User: How does this starting antibody Fv sit on its target, lamprey macrophage migration inhibitory factor? Residues are numbered sequentially along each chain.

Target: MPTFVIHTNVSADRVSASVHDEVTALVAKALGKPVQYVAVHVVPGQLMSFGGTKEPCALAHLSSIGKISPAENKKYSALLSEAMNTHLGIPKDRMYIAFHNQDPANVGWNGSTFA

Starting design: VH: QVQLQQSGAELMKPGASVKISCKATGYTFTFSANEWVKQRPGHGLEWIGEIWPSPGVTNYNEKFKGKATFTADTSSNTAYMQLSSLTSEDSAVYYCARLYFSAKKDETYWGQGTSVTVSS VL: DIKMTQSPSSMYASLGERVTITCKASQDVSFFVSWFQQKPGKSPKTLIYRGNKLYDGVPSRFSGSGSGQDYSLTISSLEYEDMGIYYCLQDIMFSSTFGSGTKLEIK

Folding the sequences together gives this model.
């Protein structure tokens, strides 16, 4: 069920055509989850600021059932920030990534939960 | 078109350190890891660890923590492994490999290997 | 750490024979299994990635199968050039483990 959602003020036409494929693979490998369960959502062109300025910035969320811990999150932050800088041109110090560890009972899929 | 070239064979004394290089040529994707693998004569392949050259994330096989240290120079597209406090057990061929991946496929490239011989 | 139990350690087979090599992981590795062939004095060559995907340029007589903890490499009809040592590798979650290898000898 891993999901990665990123909201950014970068316009849609500046988003790399490969971002979904490459971020999907990164998330799958980093979390040890099959690629078919990974969802990636890039939300461009948003009214946003960071530190009081409107230069390129982002707010992101990584959610997973397990594999979310302080030590692992540092590795995810390093890799995902690099990927977002490469694909969207967002400086790494102008984004936040929130990490969410999900209870299997709180994730629905295919008409059921993962409980 | 991607090729990995490793530095040449090394003859070392016990207690010394050695640094092996692995240079990638040809265009590369942003998502790549540089892997390091040991093979002693008559033995199988053993994973030492990896470096993601940008941003420099490293992961070590616990057995090799304190023995191997990875670095990378992204401007020259070169990864390095340093082996410290060499003993005869460090005599082996060391391979680097580069893994490039996307949701659709992986691309794996192997270096030619670097022979390290530690003589007493 | 995830252990990879590869079997057999060695085997003899005839030309044209179907050959199967197996690897069992100590936990679910979600198809993050690759298979390699190594000739004496040469670097390994990738045969299969992500459990069952054939690497570019590898003959179609090679195939990968399995899921969860259990993975197999099959050569549908053995050829002379297939002699060598075969390794599986799991590479999940920033960690990797090779199987111990299978030496494949002809006749």
């Amino acid at each position: 069920m891993p999901t990665f959602v990123i909201h950014t003020n970068v316009s849609a036409d500046r988003v790399s055509a490969s971002v979904h494929d490459e971020v999907t693979a990164l998330v799958a490998k980093a979390l040890g989850k099959p690629v078919q369960y990974v969802a990636v959502h890039v939300v461009p062109g948003q009214l946003m600021s960071f530190g009081g300025t409107k230069e390129p910035c982002a707010l992101a969320h990584l959610s997973s059932i397990g594999k979310i811990s302080p030590a692992e999150n540092k590795k995810y932050s390093a890799l995902l920030s690099e990927a977002m800088n490469t694909h969207l041109g967002i400086p790494k110090d102008r984004m936040y990534i929130a990490f969410h560890n999900q209870d299997p009972a709180n994730v629905g899929w295919n008409g059921s939960t993962f409980a | 078109q991607v090729q990995l070239q490793q530095s040449g064979a090394e003859l070392m004394k016990p207690g010394a350190s050695v640094k092996i290089s692995c240079k990638a040529t040809g265009y590369t994707f942003t998502f790549s890891a540089n892997e390091w693998v040991k093979q002693r004569p008559g033995h199988g392949l053993e994973w030492i660890g990896e470096i993601w050259p940008s941003p420099g994330v490293t992961n070590y096989n616990e057995k090799f923590k304190g023995k191997a240290t990875f670095t990378a120079d992204t401007s020259s597209n070169t990864a390095y492994m340093q082996l410290s406090s060499l003993t005869s057990e460090d005599s082996a061929v060391y391979y680097c490999a580069r893994l490039y991946f996307s949701a659709k496929k992986d691309e794996t490239y192997w270096g030619q290997g670097t022979s390290v011989t530690v003589s007493s | 750490d995830i252990k990879m139990t590869q079997s057999p350690s060695s085997m003899y087979a005839s030309l044209g024979e179907r050959v199967t090599i197996t690897c069992k992981a100590s936990q679910d590795v979600s198809f993050f299994v690759s298979w390699f062939q190594q000739k004496p004095g040469k670097s390994p060559k990738t045969l299969i990635y992500r459990g069952n995907k054939l690497y570019d340029g590898v003959p179609s007589r090679f195939s990968g199968s399995g899921s969860g903890q259990d993975y197999s490499l099959t050569i549908s009809s053995l050829e002379y050039e297939d002699m060598g040592i075969y390794y599986c590798l799991q590479d999940i979650m920033f960690s990797s483990t090779f199987g111990s290898g299978t030496k494949l000898e002809i006749k």

Expert: It lies across two helical stretches of the target and an adjoining loop. VH Phe31, Trp52 and Pro55, together with VL Phe94, cover a largely nonpolar patch that includes target Leu26, Ala30, Leu79 and Ala83. VH Ser54 and Asn59 hydrogen-bond to target Glu82 and Lys75, respectively. Both chains surround target Lys29, which forms a salt bridge with VL Asp91. All structures and outcomes here are predictions, with no measurements behind them.

User: With that as the baseline, what does VH A103G do?

Expert: Predicted affinity decreases. In CDR-H3, Ala103 rests against target Asp21 and Thr24, and its backbone hydrogen-bonds to that of Asp21. The mutant cannot be placed reliably, so its contacts are unknown. Glycine removes the methyl group and frees the backbone, which may loosen this part of the loop. Alanine stays.

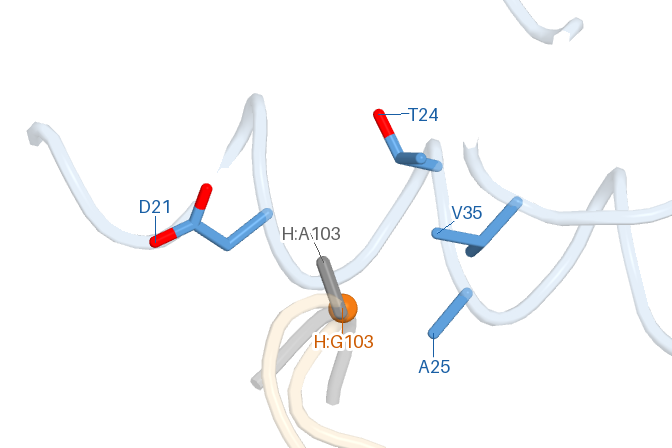
VH A103G near target Asp21, Thr24 and Ala25, with the old side chain gray, the new one orange and target residues blue. Dashes in these pictures mark polar contacts in a single prediction; the discussion ignores those that don't recur across predictions.

User: What about VH P55K?

Expert: This edit is expected to reduce affinity sharply, and it is dropped. Pro55 in CDR-H2 fits against target Ala78, Leu79 and Glu82, whereas the mutant has no dependable binding geometry. A long, charged lysine probably suits this close, partly nonpolar contact poorly.

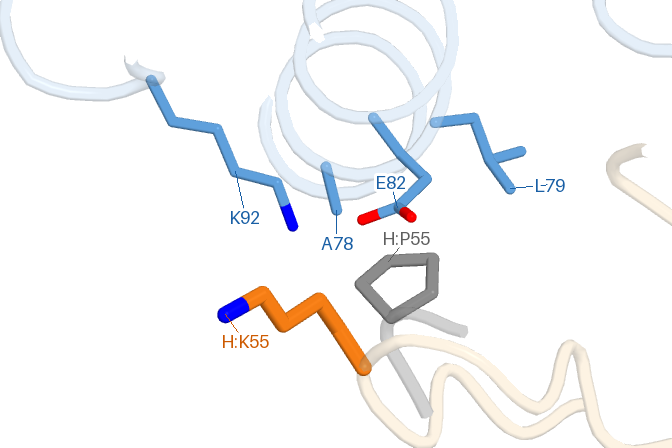
VH P55K laid onto the baseline pose, beside target Ala78, Leu79, Glu82 and Lys92.

User: And VH F31N together with VL F94Q?

Expert: The modelled interface deteriorates greatly, so the baseline stands. VH Phe31 contacts target Glu22, Leu26 and Ala83, while VL Phe94 lies among target Ala30, Lys75, Tyr76 and Leu79. Where the mutant sits is uncertain. Replacing both rings with polar amides plausibly sacrifices hydrophobic burial, though the cost cannot be divided between the edits.

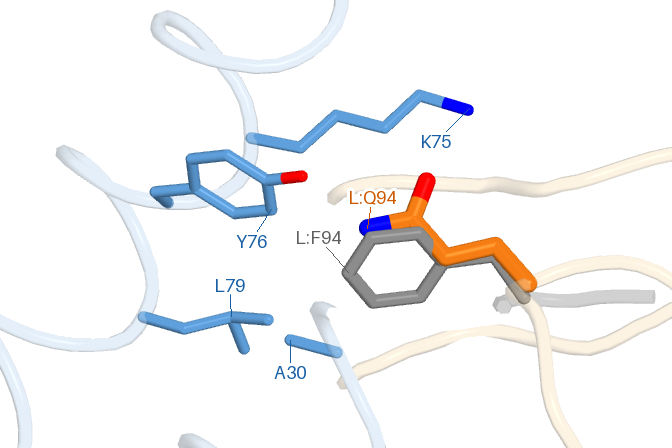
VL F94Q laid onto the baseline pose, among target Ala30, Lys75, Tyr76 and Leu79.

User: How does VH L99A with VL D91R fare?

Expert: Predicted affinity is about the same, and neither edit is kept. VH Leu99 only grazes target Lys29, and alanine makes no lasting contact. VL Arg91 loses the salt bridge to that lysine but retains the backbone hydrogen bond. Elsewhere, VL Met93 gains contacts while VH Ala103 loses its backbone bond to target Asp21. Tolerating a charge reversal suggests that the salt bridge is dispensable.

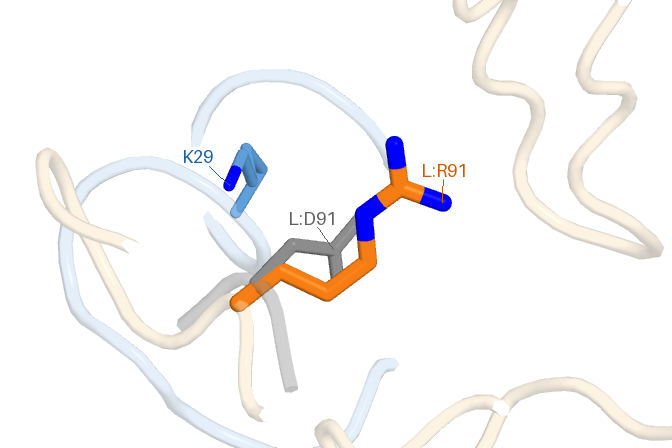
VL D91R beside target Lys29.

User: What happens with VH F31E, S102A and K104R?

Expert: They are expected to reduce affinity and are set aside. VH Ser102 and Lys104 only brush the target around Asp21, whereas VH Phe31 covers target Leu26 and Ala83. No trustworthy pose emerges for the mutant. Putting glutamate by that nonpolar patch and target Glu22 is a plausible cause, but the edit is not isolated.

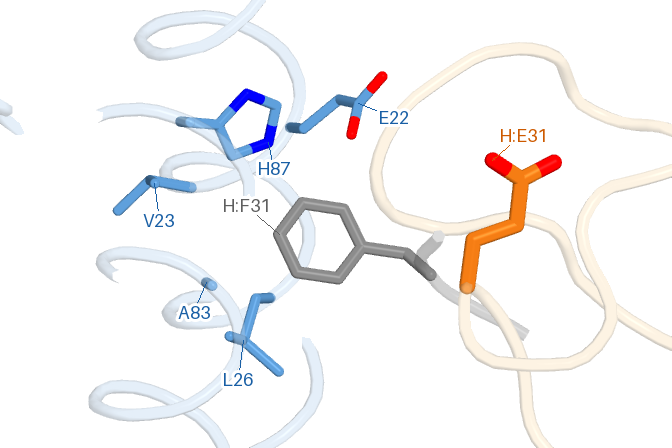
VH F31E laid onto the baseline pose, near target Glu22, Leu26, Ala83 and His87.

User: What about VH F31I with VL F32W?

Expert: The modelled interface improves, and this mutant becomes the baseline. VH Ile31 keeps only target Ala83 from the old ring's partners. VL Trp32 preserves contact with target Ala28 and Lys29, trades Gly32 for Val35, and hydrogen-bonds to the Lys33 backbone. Nearby, VL Ser30 gains a bond to the target Gly32 backbone. Tryptophan's larger ring and NH donor may explain the gain, although both edits could contribute.

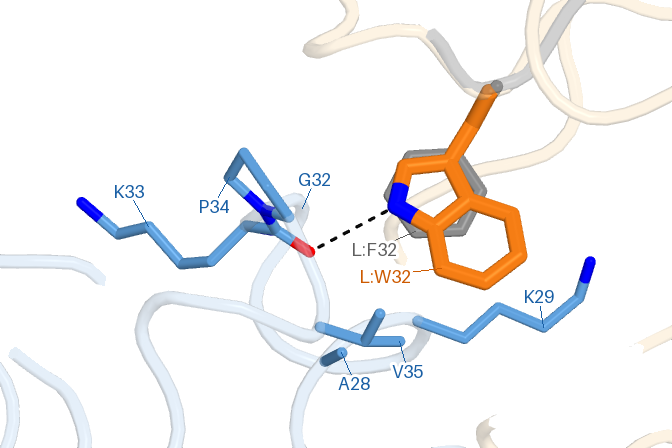
VL F32W with target Ala28, Lys29 and Gly32 through Val35.

User: What does VL M93G do?

Expert: Predicted affinity increases, so Gly93 is carried forward. In the baseline, VL Met93 touches target Leu31 and Lys67 and shares a backbone hydrogen bond with Lys29. Glycine only skims target Lys29, Ala30 and Gly32, while VH Ile31 shifts from target Ala83 to Glu22 and Leu26. The local contacts do not explain the gain; perhaps glycine lets CDR-L3 settle more comfortably.

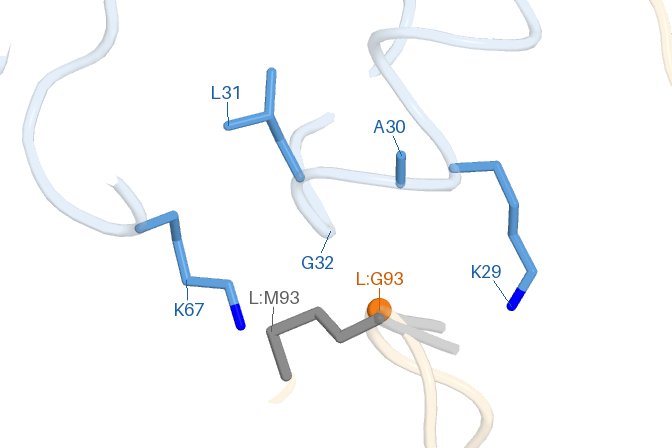
VL M93G near target Lys29, Leu31, Gly32 and Lys67.

User: And VH S54D paired with VL S30M?

Expert: Predicted affinity decreases steeply, and both edits are discarded. VH Ser54 hydrogen-bonds to target Glu82. Aspartate instead puts a negative charge beside that glutamate, while forming a salt bridge with target Lys92. VL Met30 leans more fully on target Pro34 than serine does. The lost bond and charge repulsion may outweigh these additions, though methionine could share the blame.

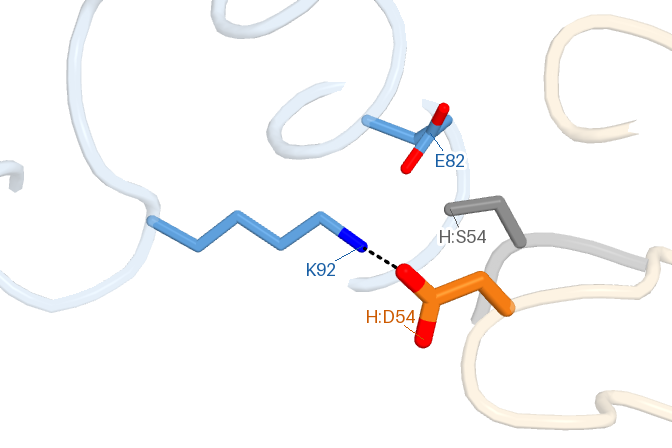
VH S54D near target Glu82 and Lys92, with the old binder laid onto the new pose.

User: How about VH S102V and VL F94M?

Expert: The modelled interface deteriorates markedly, leaving the baseline in place. VH Val102 makes firmer contact with target Ala25 than serine does, but its neighbours VH Phe101 and Ala103 lose target Ala25 and Thr24, respectively. VL Met94 keeps target Ala30, Lys75 and Tyr76 but misses Leu79. Either a disturbed CDR-H3 or the loss of the broad, rigid ring could be responsible.

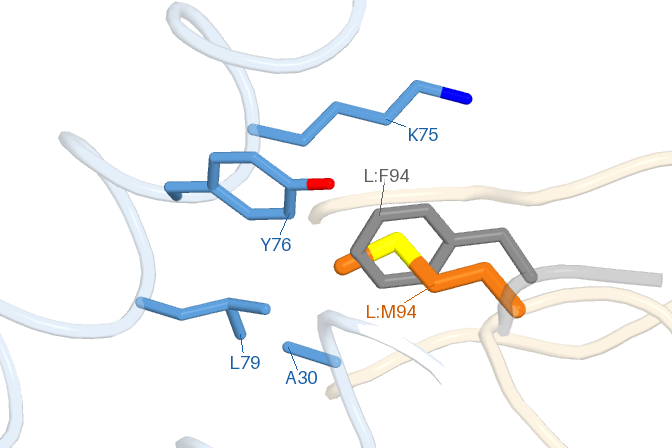
VL F94M among target Ala30, Lys75, Tyr76 and Leu79.

User: What comes of VH T30L and F101L with VL D91Y?

Expert: The combination is expected to enhance affinity and becomes the baseline. VH position 30 goes from a faint touch on target Glu22 to no consistent contact. VH Leu101 stays against target Lys29 but gives up Ala25. VL Tyr91 keeps the backbone hydrogen bond to target Lys29 without the salt bridge. These contacts offer no clear reason for the gain, and no single edit can take credit.

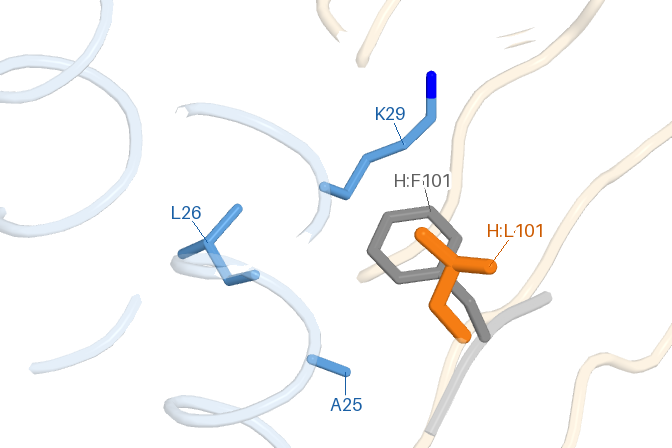
VH F101L near target Ala25, Leu26 and Lys29.

User: What about VH Y100R and L101D?

Expert: A large decrease in predicted affinity follows, so neither is retained. VH Tyr100 hydrogen-bonds to target Glu22, and VH Leu101 lies along target Lys29. The new charges look complementary to those partners, yet the mutant finds no convincing placement. Stripping water from charged groups may cost more here than any new pairing repays.

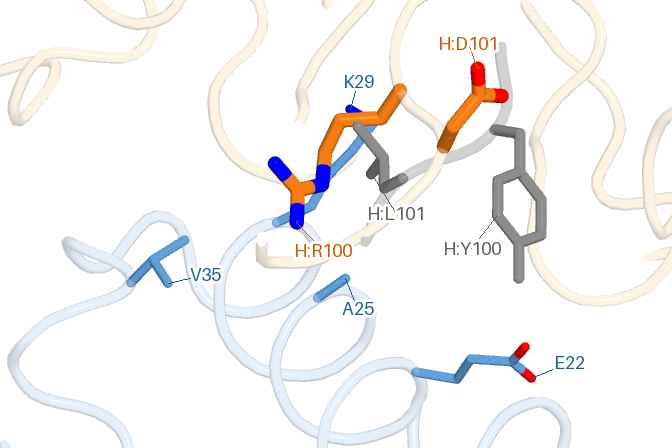
VH Y100R and L101D with target Glu22, Ala25, Lys29 and Val35.

User: And VH F29K with W52Y?

Expert: Predicted affinity increases, and both edits join the baseline. VH Phe29 has no stable target contact, and its lysine replacement just reaches target Glu22. VH Trp52 spans target Leu26, Lys29 and Leu79, while tyrosine retains only Leu79. Weak attraction to Glu22 or an easier fit for the smaller ring might help, but the contacts leave the cause open.

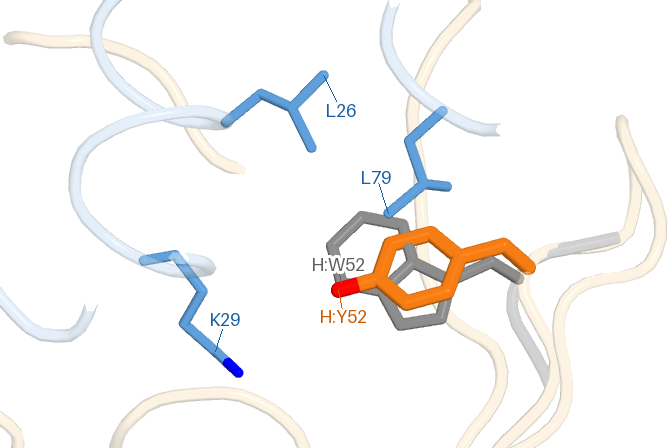
VH W52Y beside target Leu26, Lys29 and Leu79.

User: How do VH P55A and S102T with VL I92V compare?

Expert: The modelled interface is about as good as before, and the baseline holds. VH Ala55 keeps target Leu79 and Glu82 but loses Ala78. VH Thr102 remains peripheral, and VL Val92 meets target Gly32 as isoleucine does. VH Ser54 loses its bond to target Glu82, possibly offset by gains such as VH Val57 reaching target Lys75.

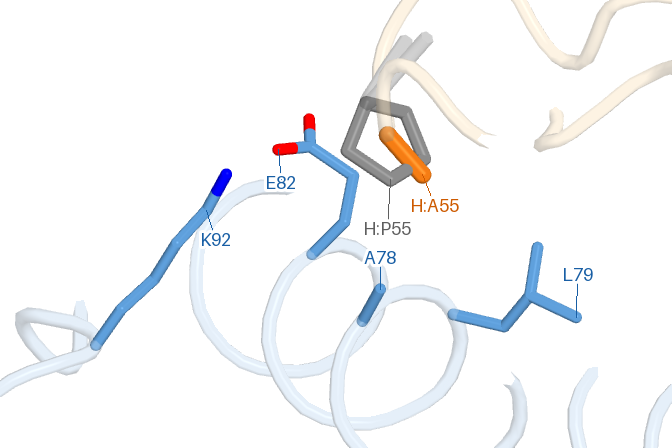
VH P55A with target Ala78, Leu79, Glu82 and Lys92.

User: What if VH S102T comes with VL S30A?

Expert: Predicted affinity hardly moves, and neither is adopted. VH Thr102 brushes target Asp21 and Ala25 just as serine does. VL Ala30 preserves the contact with target Pro34, suggesting that the serine hydroxyl adds little there.

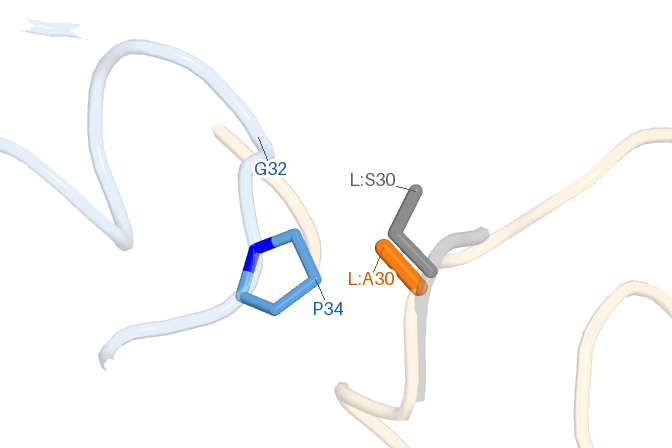
VL S30A near target Gly32 and Pro34.

User: And VH P55A with E107F?

Expert: Affinity is expected to stay much the same, so the baseline remains. Neither glutamate nor phenylalanine at VH 107 engages the target steadily. VH Ala55 again gives up target Ala78 while holding Leu79 and Glu82. Given the result with lysine, compact size may matter more here than the proline ring itself.

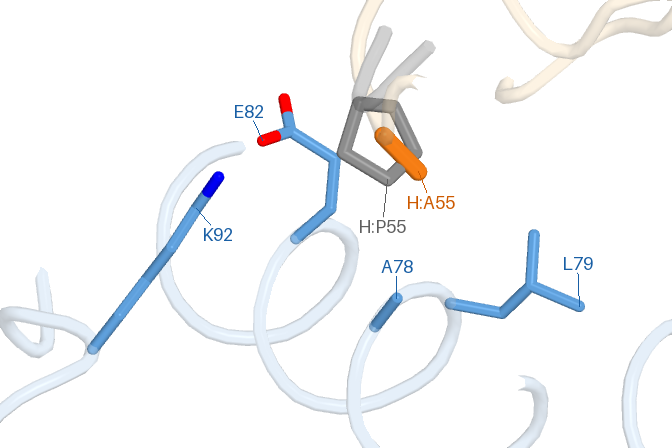
VH P55A beside target Ala78, Leu79, Glu82 and Lys92.

User: What does VH S102T do alone?

Expert: It leaves predicted affinity essentially unchanged and is not kept. Both side chains only skim target Asp21 and Ala25. VH Ile31 picks up target Glu82, but the added methyl group seems to find nothing useful to fill.

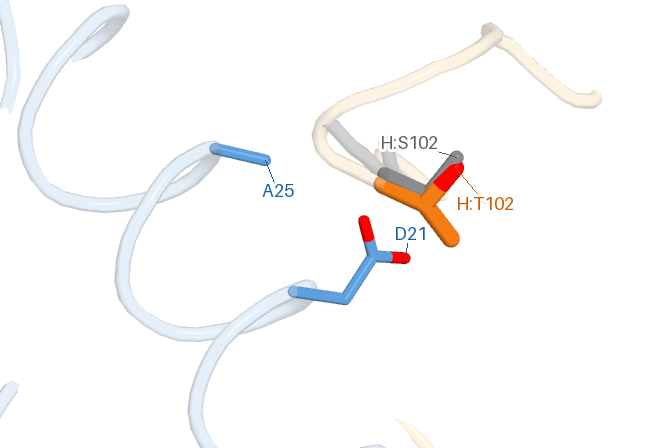
VH S102T near target Asp21 and Ala25.

User: What about VH P55A with VL I92V?

Expert: The modelled interface holds roughly level, with no change of baseline. VL Val92 still meets target Gly32, and VH Ala55 loses target Ala78. As in the other P55A mutants, the bond from VH Ser54 to target Glu82 disappears without a net penalty. That hints that the S54D mutant suffers from more than a missing hydrogen bond.

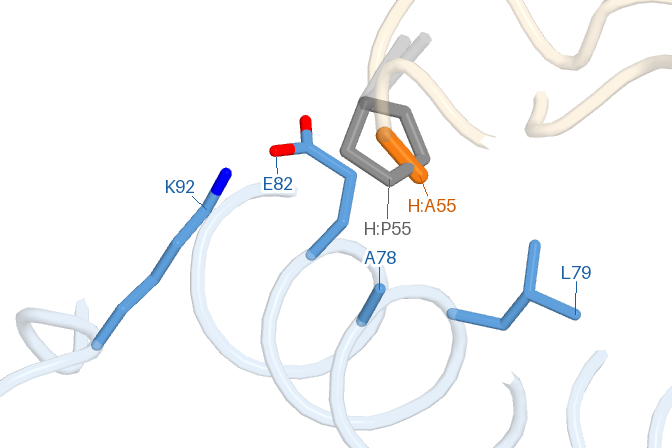
VH P55A near target Ala78, Leu79, Glu82 and Lys92.

User: Which design is best overall?

Expert: It carries VH F29K, T30L, F31I, W52Y and F101L, plus VL F32W, D91Y and M93G. Its predicted affinity is far above that of the start, and its interface is modelled with confidence. In this model VH Leu30 reaches target Thr86 and His87, and the VL Gly93 backbone hydrogen-bonds to target Lys29.

Final design: VH: QVQLQQSGAELMKPGASVKISCKATGYTKLISANEWVKQRPGHGLEWIGEIYPSPGVTNYNEKFKGKATFTADTSSNTAYMQLSSLTSEDSAVYYCARLYLSAKKDETYWGQGTSVTVSS VL: DIKMTQSPSSMYASLGERVTITCKASQDVSFWVSWFQQKPGKSPKTLIYRGNKLYDGVPSRFSGSGSGQDYSLTISSLEYEDMGIYYCLQYIGFSSTFGSGTKLEIK

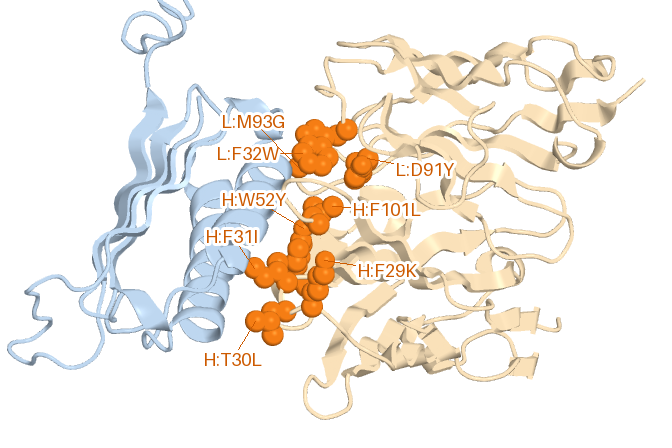
The whole final complex, with the target pale blue, the binder pale orange and side chains that differ from the start as orange spheres.

User: So what does this target want from a binder?

Expert: The predictions favor nonpolar cover for its helices, although many preferences are inferred from combined edits. Around target Leu79, that means phenylalanine at VL 94, an aromatic such as tyrosine at VH 52, valine at VH 57, and compact proline or alanine at VH 55. Hydrophobic residues at VH 30 and 31 extend the cover toward target Ala83 and His87.

Around target Lys29, the favored arrangement is VH Leu101 with VL Trp32 and Tyr91 against the lysine, and a small VL Gly93 alongside. Backbone hydrogen bonds persist there, and a salt bridge appears unnecessary. Alanine at VH 103 holds the edge at target Asp21, while neutral, polar VH Ser54 and Asn59 meet target Glu82 and Lys75.

The predictions argue most directly against glycine at VH 103 and lysine at VH 55. Combined mutants also caution against polar or charged residues at VH 31, replacing the ring at VL 94, placing an acid at VH 54 beside target Glu82, and adding charges at VH 100 and 101 simply because opposite charges lie nearby.